Side-chain swaps in a nanobody designed against Cse2/CasB

The target was Cse2/CasB from Hyphomicrobiales, a type I-E CRISPR-associated protein. The site lay across helices and loops, where hydrophobic side chains were interspersed with charged ones. All structures and binding effects described here were computed, not measured.

Target sequence: MPSDEKEITPTLGEAIGRLASAMLRLAPGELARLRRMQADGPGELIFWKLAISCGLRTDDKGMELVRIMAILAPKGEPGSRTQFHNFEQSFGTKLAETQYSEKRLSRFLELQFEERAEALERMARWLRARGGTPVNCRDIACLLFSGDVKYARTLAESYYREFDKDPKKDAAA

Starting nanobody: QVQLVESGGGLVQPGRSLRLSCAASGYIGTIYYMAWYRQAPGKQRELVASIISNGITNYADSVKGRFTISRDNGKNTVYLQMNSLKPEDTAVYYCNVDMLDYWGQGTQVTVSS

The predicted pose of the binder on its target:
Amino acid sequence: MPSDEKEITPTLGEAIGRLASAMLRLAPGELARLRRMQADGPGELIFWKLAISCGLRTDDKGMELVRIMAILAPKGEPGSRTQFHNFEQSFGTKLAETQYSEKRLSRFLELQFEERAEALERMARWLRARGGTPVNCRDIACLLFSGDVKYARTLAESYYREFDKDPKKDAAA
Amino acid sequence: QVQLVESGGGLVQPGRSLRLSCAASGYIGTIYYMAWYRQAPGKQRELVASIISNGITNYADSVKGRFTISRDNGKNTVYLQMNSLKPEDTAVYYCNVDMLDYWGQGTQVTVSS
């Protein structure tokens, strides 16, 4: 028998990629339900279908991630949607490119871990409003799932590396 | 900073038992998912067993009935009781938490025929 375990529990990256692809095919009403889903409630039926089939955690953090990704996903009919997730477009880079302010970033970095979900939703709405997709949704998931300082440092580093490419900065030198 | 430290591996004869443990230090928050993976030389890392915070477990078919995963939430520690070991179980064993891309050095299990 071939090994079955790979299909049951994918890596986080695999789960994110599968989820992002599946969200492009959802009806507009299904995406809207996910955007409004309460993480402390029973969850939307479409959430359960997605989380189980994609191998994502099914607790409040899984619901929070799916809601944030649904905020990033393009509105409209499934056939007209472009992909909103890309592993090579770091979250920090997209924040810098869309001119998310240093003051706002500093406030996010000072939050308690439990406060991140609501802040990440606001950051997702910022990116959606300013053409900041595609973005690496795994970066967002890591910040949401873990309080390890590594993820906060990675966010700040990628933000400022993009900030250092500012033409005004080069022109002033 | 999160560190994963696996222990309990060794060289054993077929049919014997080993108990692996992995402590996750520096983790902020409650760990939802804990798992054991293994990687034999020349093969990809594969899932062996997983356990989520409410105790639901999942096992690879090759280890069902022989291996038992458990966790101690107070210590952020996951265990793997490996009974009836076979040469095919020979691998470096790694733990994982919350599906994050964080890996320790692993612990070598060698079952010599």
């Amino acid at each position: 028998m071939p090994s079955d375990e790979k299909e049951i529990t994918p890596t986080l990256g695999e789960a994110i990629g599968r989820l992002a692809s599946a969200m492009l095919r959802l009806a507009p009403g299904e995406l809207a339900r996910l955007r409004r889903m309460q993480a402390d409630g029973p969850g939307e039926l479409i959430f359960w279908k997605l989380a189980i089939s994609c191998g994502l955690r099914t607790d409040d953090k899984g619901m929070e991630l799916v809601r944030i990704m649904a905020i990033l996903a393009p509105k409209g009919e499934p056939g007209s949607r472009t992909q909103f997730h890309n592993f090579e477009q770091s979250f920090g880079t997209k924040l810098a490119e869309t001119q998310y302010s240093e003051k706002r970033l500093s406030r996010f970095l000072e939050l308690q871990f439990e406060e991140r979900a609501e802040a990440l939703e606001r950051m997702a709405r910022w990116l959606r409003a300013r053409g900041g997709t595609p973005v690496n949704c795994r970066d967002i998931a890591c910040l949401l799932f873990s309080g390890d300082v590594k993820y906060a440092r990675t966010l700040a580093e990628s933000y400022y590396r993009e900030f250092d490419k500012d033409p005004k900065k080069d022109a002033a030198a | 900073q999160v560190q994963l430290v696996e222990s309990g591996g060794g060289l054993v004869q077929p049919g014997r038992s080993l108990r692996l443990s992995c402590a996750a230090s520096g983790y902020i928050g409650t760990i939802y998912y804990m798992a054991w993976y293994r990687q034999a030389p020349g093969k990809q890392r594969e899932l062996v067993a997983s356990i989520i915070s409410n105790g639901i477990t999942n096992y690879a078919d090759s280890v069902k009935g022989r291996f038992t995963i458990s966790r101690d939430n107070g210590k952020n520690t996951v265990y793997l009781q490996m009974n009836s070991l076979k040469p095919e179980d020979t691998a470096v064993y790694y733990c994982n938490v919350d599906m994050l891309d964080y890996w320790g050095q692993g612990t070598q299990v060698t079952v010599s025929s």

Residues are numbered sequentially along each chain, not by an antibody scheme. In the starting model, the binder's CDR1 loop reached target Phe113, Phe145 and the stretch from Arg57 to Asp59. Its CDR3 touched target Arg57, Thr11, Leu12, Cys142, Phe145, Asp148 and Lys150. Each candidate was made from, and compared with, the incumbent, the best design up to that point.

Candidate 1 combined p.Asp98Asn and p.Tyr102Leu, both in CDR3, and was predicted to hurt binding greatly. Asp98 had formed a salt bridge with target Arg57, while Tyr102 had hydrogen-bonded to target Asp148 and lain against Lys150. The swaps removed a charge and a ring together, and the complex could no longer be modelled reliably.

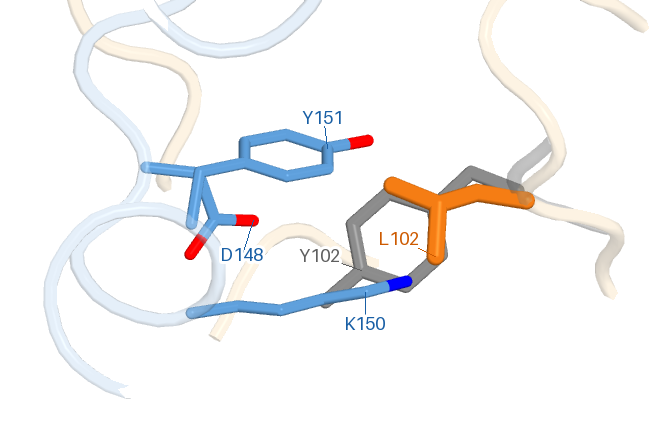
p.Tyr102Leu, laid onto the earlier design's pose beside target Asp148, Lys150 and Tyr151, with the old side chain gray, the new one orange and target residues blue. The close-ups each come from a single predicted structure, whose polar contacts are dashed; a bond that most other predictions lack is treated as absent in the text.

For candidate 2, p.Tyr33Phe in CDR1 with p.Tyr102Ala, the computed verdict was strongly unfavorable, with no dependable placement. Binder Tyr33 had rested on target Thr9. Phenylalanine kept that ring, whereas alanine discarded the one at 102, making it the likelier, though unproven, cause.

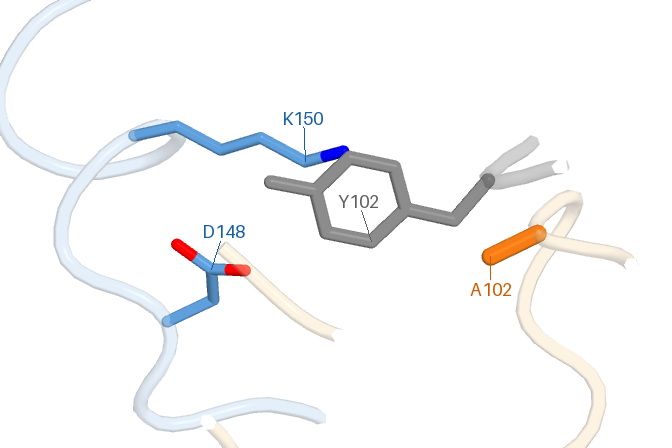
p.Tyr102Ala beside target Asp148 and Lys150.

Candidate 3, with p.Tyr102Phe alone, was predicted to outbind the incumbent and replaced it. The hydrogen bond to target Asp148 disappeared, but the ring still lay against Asp148 and Lys150 and now also met Tyr151. Aromatic packing apparently mattered more here than the hydroxyl, whose hydrogen bond had to compete with water.

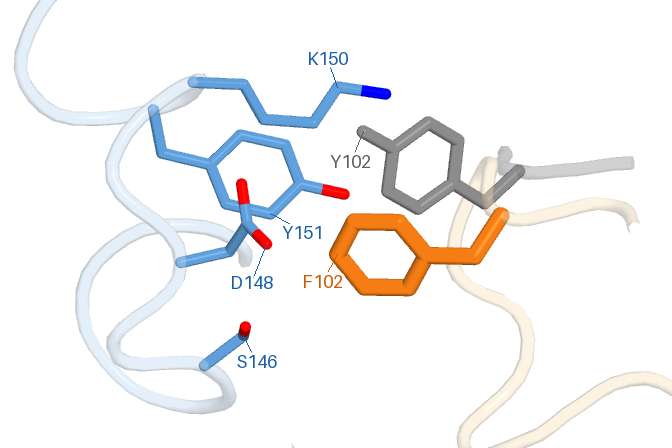
p.Tyr102Phe among target Ser146, Asp148, Lys150 and Tyr151.

With p.Tyr33Phe and p.Asp98Trp in place, candidate 4 was expected to bind far worse. Binder Tyr33 had no consistent contact in the new incumbent, but Asp98 still paired with target Arg57. A bulky, neutral indole could not supply that charge, which may explain why no reliable arrangement emerged.

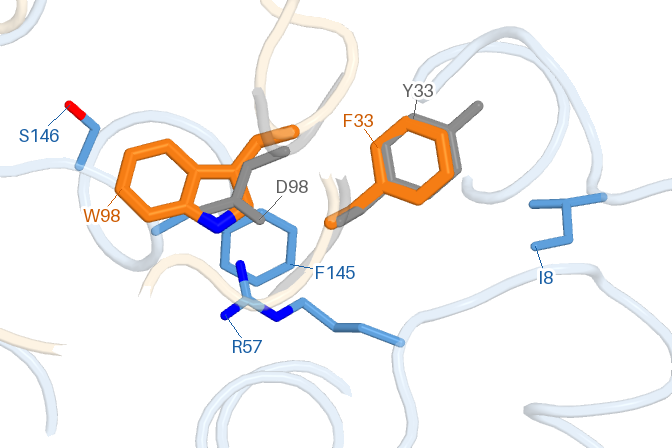
p.Asp98Trp and p.Tyr33Phe, laid onto the earlier design's pose near target Ile8, Arg57 and Phe145.

Candidate 5 carried p.Met99Ile and p.Phe102Tyr in CDR3; its predicted affinity was much lower and its position uncertain. Binder Met99 had touched target Thr9 and Leu12, and Phe102 had reached Tyr151. Since the starting design had docked with Tyr102, suspicion fell on isoleucine, whose branching near the backbone may have crowded the loop.

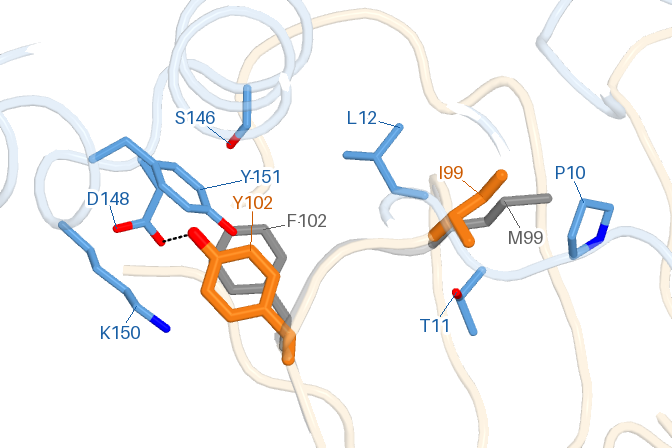
p.Phe102Tyr and p.Met99Ile near target Thr11, Leu12, Asp148, Lys150 and Tyr151.

Candidate 6, p.Asn54Asp in CDR2 with p.Phe102Tyr, looked like a large downgrade in the model and could not be placed with confidence. It restored the less favored ring at 102, but binder Asn54 had made no lasting contact, so the contacts did not explain the size of the drop.

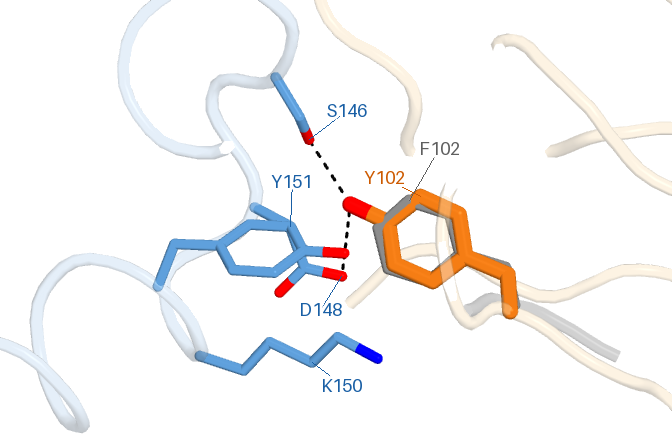
p.Phe102Tyr beside target Ser146, Asp148, Lys150 and Tyr151.

Candidate 7 paired p.Tyr32Asp in CDR1 with p.Asp98Ile and was predicted to harm binding severely. Binder Tyr32 had lain against target Arg57 and Asp59 while hydrogen-bonding to the side chain and backbone of Thr58. Both that ring and the Asp98 salt bridge were removed from the same target loop, and no credible complex remained.

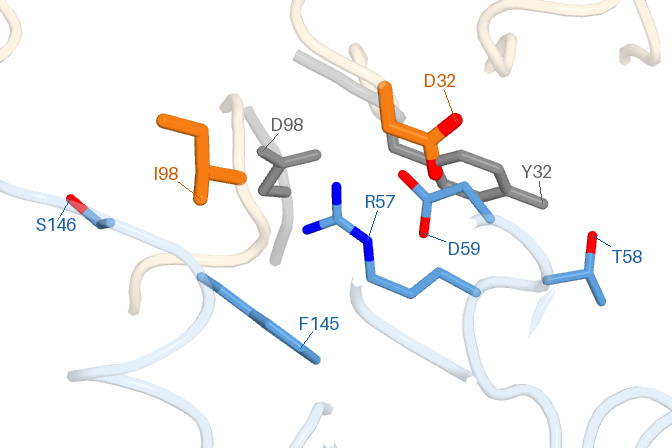
p.Tyr32Asp and p.Asp98Ile, laid onto the earlier design's pose near target Arg57, Thr58, Asp59 and Phe145.

For candidate 8, p.Tyr32Asp with p.Phe102Tyr, the modelled verdict was heavily unfavorable, and docking was unreliable even with Asp98 intact. This sequence differed from the start only at 32. Aspartate was probably too short to replace tyrosine's contacts, and its charge may have been unwelcome near target Asp59.

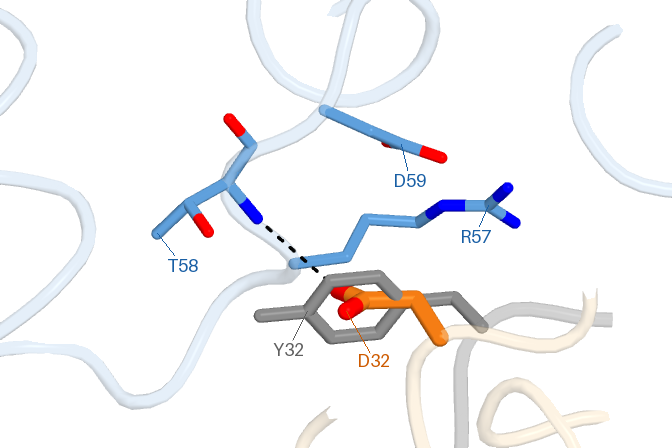
p.Tyr32Asp beside target Arg57, Thr58 and Asp59.

Candidate 9, with p.Leu100Arg in CDR3, was predicted to underperform the incumbent by a wide margin. Leucine had nestled against target Cys142 and Tyr151, while the arginine variant found no dependable position. A long, charged side chain presumably fitted poorly on this largely nonpolar patch.

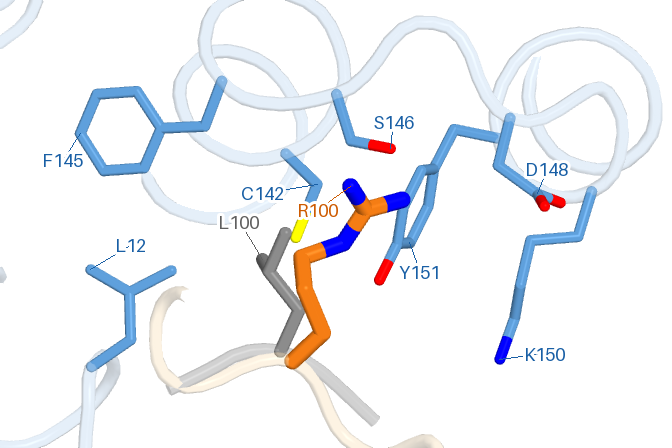
p.Leu100Arg, laid onto the earlier design's pose among target Leu12, Cys142, Phe145 and Tyr151.

With p.Tyr27Phe in CDR1 and p.Leu100Phe, candidate 10 was expected to bind much more weakly, and its placement was uncertain. The first swap removed the hydroxyl that had bonded to the backbone of target Phe145. The second kept position 100 hydrophobic but enlarged it beside target Cys142 and Tyr151. Either could have been responsible.

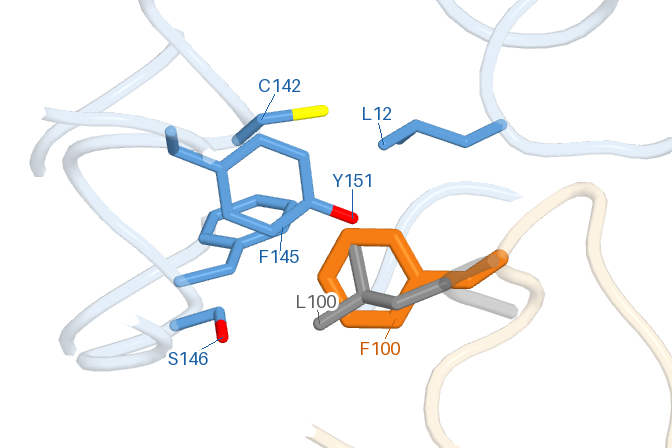
p.Leu100Phe among target Leu12, Cys142, Phe145 and Tyr151.

Candidate 11 carried p.Asp101Trp in CDR3, and its computed affinity was far lower, without a trustworthy complex. Binder Asp101 had hydrogen-bonded to target Lys150 through its backbone. Tryptophan has the same backbone groups, so its bulk, or the loss of negative charge near the lysine, was the probable difficulty.

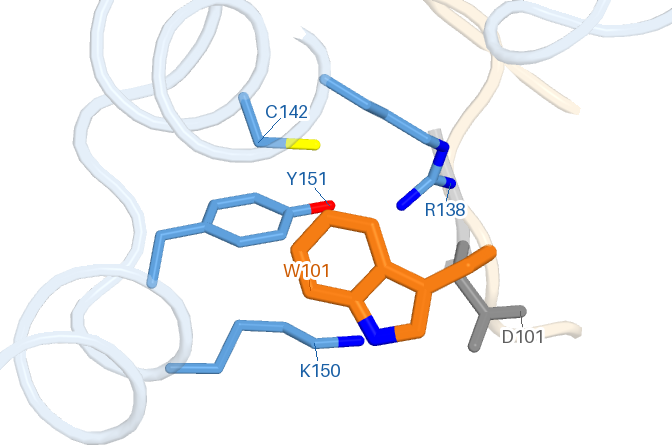
p.Asp101Trp, laid onto the earlier design's pose near target Arg138, Cys142, Lys150 and Tyr151.

Candidate 12, p.Tyr33Arg with p.Tyr59Phe in CDR2, looked like an upgrade in the model and became the incumbent. Binder Tyr59 had only grazed target Glu7, and neither Tyr33 nor the two new residues held a persistent contact. Binder Met99 gained one with target Thr11, hinting at an indirect adjustment, but neither swap could be credited individually.

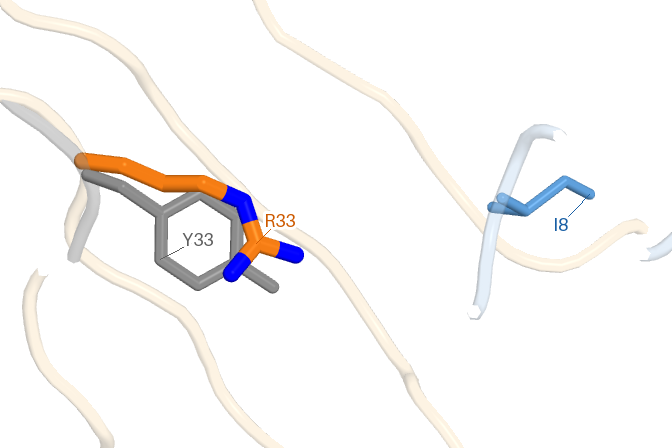
p.Tyr33Arg near target Ile8.

Candidate 13 made the single swap p.Asp98Glu, which was predicted to hurt binding greatly. The salt bridge to target Arg57 survived, yet binder Leu100 lost contact with target Cys142. The extra methylene may have displaced CDR3, suggesting that charge alone was not enough at this position.

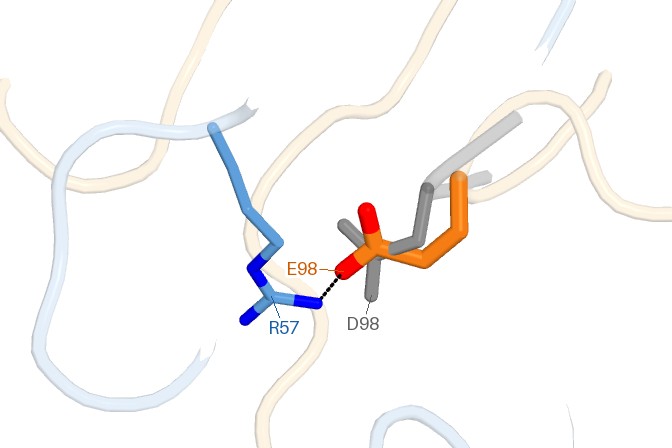
p.Asp98Glu beside target Arg57.

For candidate 14, p.Tyr27Ile with p.Asp98Asn, the predicted verdict was unfavorable. Binder Tyr27 had bonded to the target Phe145 backbone and leaned on Ser146, whereas isoleucine held neither. Asn98 only brushed target Arg57 and Phe145. The penalty was milder than with glutamate, perhaps because asparagine preserved aspartate's length, although the second swap clouded that comparison.

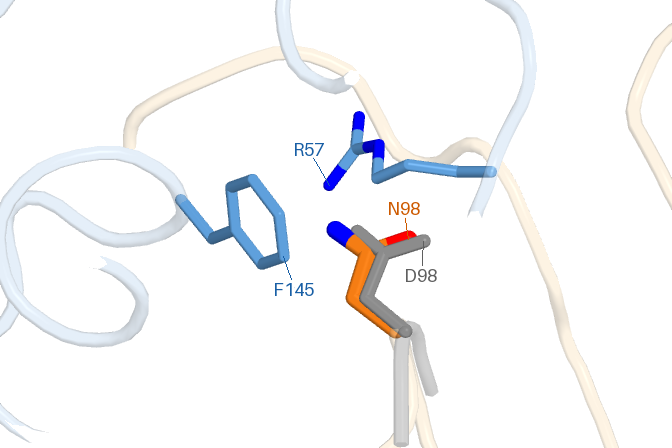
p.Asp98Asn near target Arg57 and Phe145.

Candidate 15, with p.Tyr32Ala and p.Asp101Val, was predicted to fall far short of the incumbent and could not be docked reliably. Alanine lacked the ring and hydroxyl that had engaged target Arg57, Thr58 and Asp59. Valine put a branched, neutral group where the binder backbone had bonded to target Lys150. Their effects could not be separated.

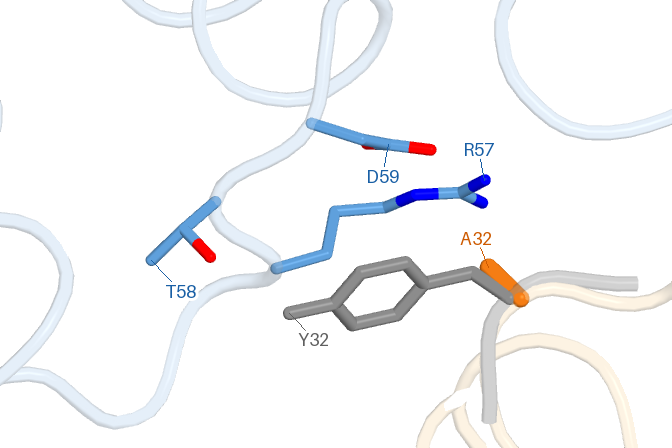
p.Tyr32Ala, laid onto the earlier design's pose beside target Arg57, Thr58 and Asp59.

With p.Tyr27Val and p.Tyr32Asn, candidate 16 was expected to bind far worse, and no convincing arrangement was found. Valine could not reproduce the hydrogen bond to target Phe145. Asparagine, although polar, probably lacked the reach and flat surface that Tyr32 had offered target Arg57, Thr58 and Asp59.

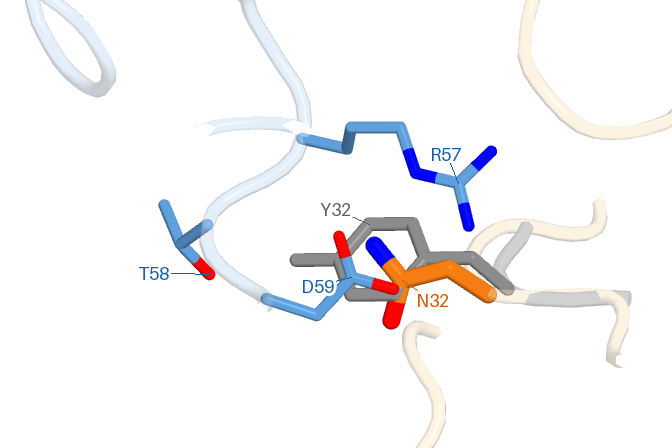
p.Tyr32Asn beside target Arg57, Thr58 and Asp59.

Candidate 17 joined p.Ile28Arg in CDR1 to p.Asp98Glu; its modelled affinity was much lower and its position unresolved. Binder Ile28 had rested on target Phe113 and Gly147, sharing a backbone hydrogen bond with the latter. Arginine might have disturbed this nonpolar contact, but Glu98, opposite target Arg57, had already been costly alone.

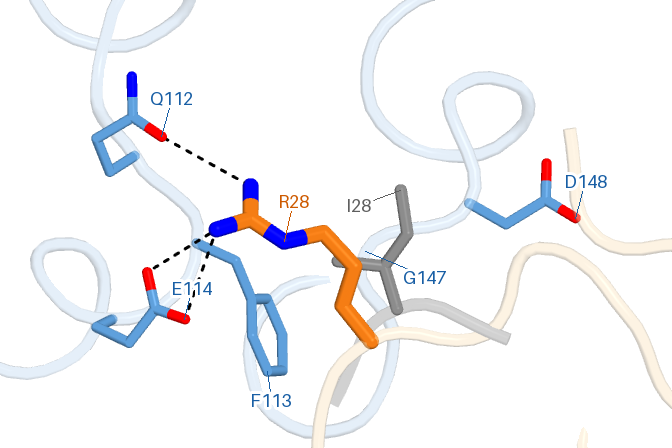
p.Ile28Arg among target Phe113, Glu114, Gly147 and Asp148.

Candidate 18, p.Ile52Thr in CDR2 with p.Met99Gly, looked like an upgrade in the model and became the incumbent. Neither residue at 52 held a steady contact. Glycine gave up methionine's packing against target Thr11 and Leu12, but its backbone bonded to target Arg138. New hydrogen bonds also joined binder Ser50 to target Thr9, the Thr30 backbone to target Arg57, and the Asp101 backbone to target Tyr151. Removing a side chain may have let the binder settle closer, although neither swap was tested alone.

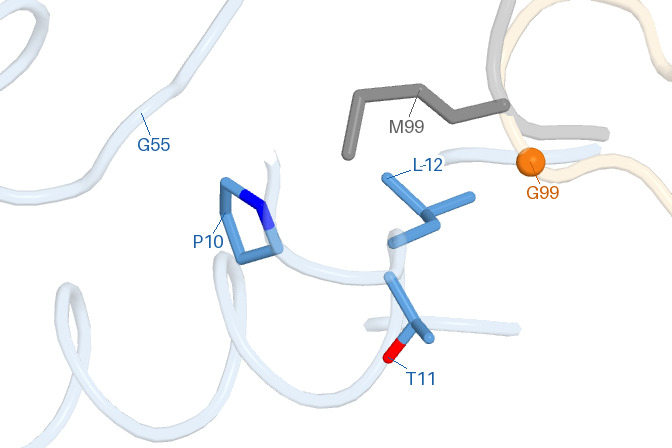
p.Met99Gly near target Pro10, Thr11, Leu12 and Gly55.

Candidate 18 was the best design overall, carrying p.Tyr33Arg, p.Ile52Thr, p.Tyr59Phe, p.Met99Gly and p.Tyr102Phe. It was predicted to bind far better than the start, and its interface was modelled with confidence.

Final nanobody: QVQLVESGGGLVQPGRSLRLSCAASGYIGTIYRMAWYRQAPGKQRELVASITSNGITNFADSVKGRFTISRDNGKNTVYLQMNSLKPEDTAVYYCNVDGLDFWGQGTQVTVSS

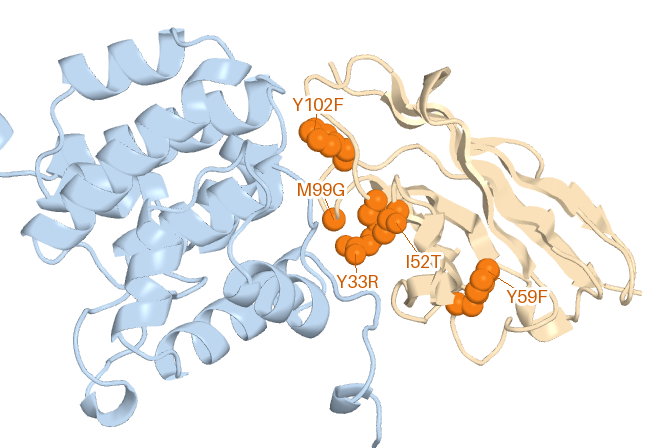
The whole final complex, with the target pale blue, the binder pale orange and side chains that differ from the start as orange spheres.

Against this target, the predictions favored an interface carried by CDR1 and CDR3. In CDR1 they retained Tyr27 to bond with the target Phe145 backbone, Ile28 to cover Phe113 and Gly147, and Tyr32 to span Arg57 through Asp59, though these positions were only varied alongside others. In CDR3 they favored a short acid at 98 facing target Arg57, leucine at 100 against Cys142 and Tyr151, aspartate at 101, and a ring without a hydroxyl at 102 beside Asp148, Lys150 and Tyr151. Glycine at 99, accompanied by Thr52, suited a fit rich in backbone hydrogen bonds. Around the edges, binder Arg33, Leu47, Ser50 and Asn58 met target Thr9, and Val2 met target Asp148.

The clearest things to avoid, according to the predictions, were a longer acid at 98, arginine at 100 and tryptophan at 101. Paired swaps also argued, less directly, against giving up the tyrosines at 27 and 32, branching at 99, or losing the ring at 102.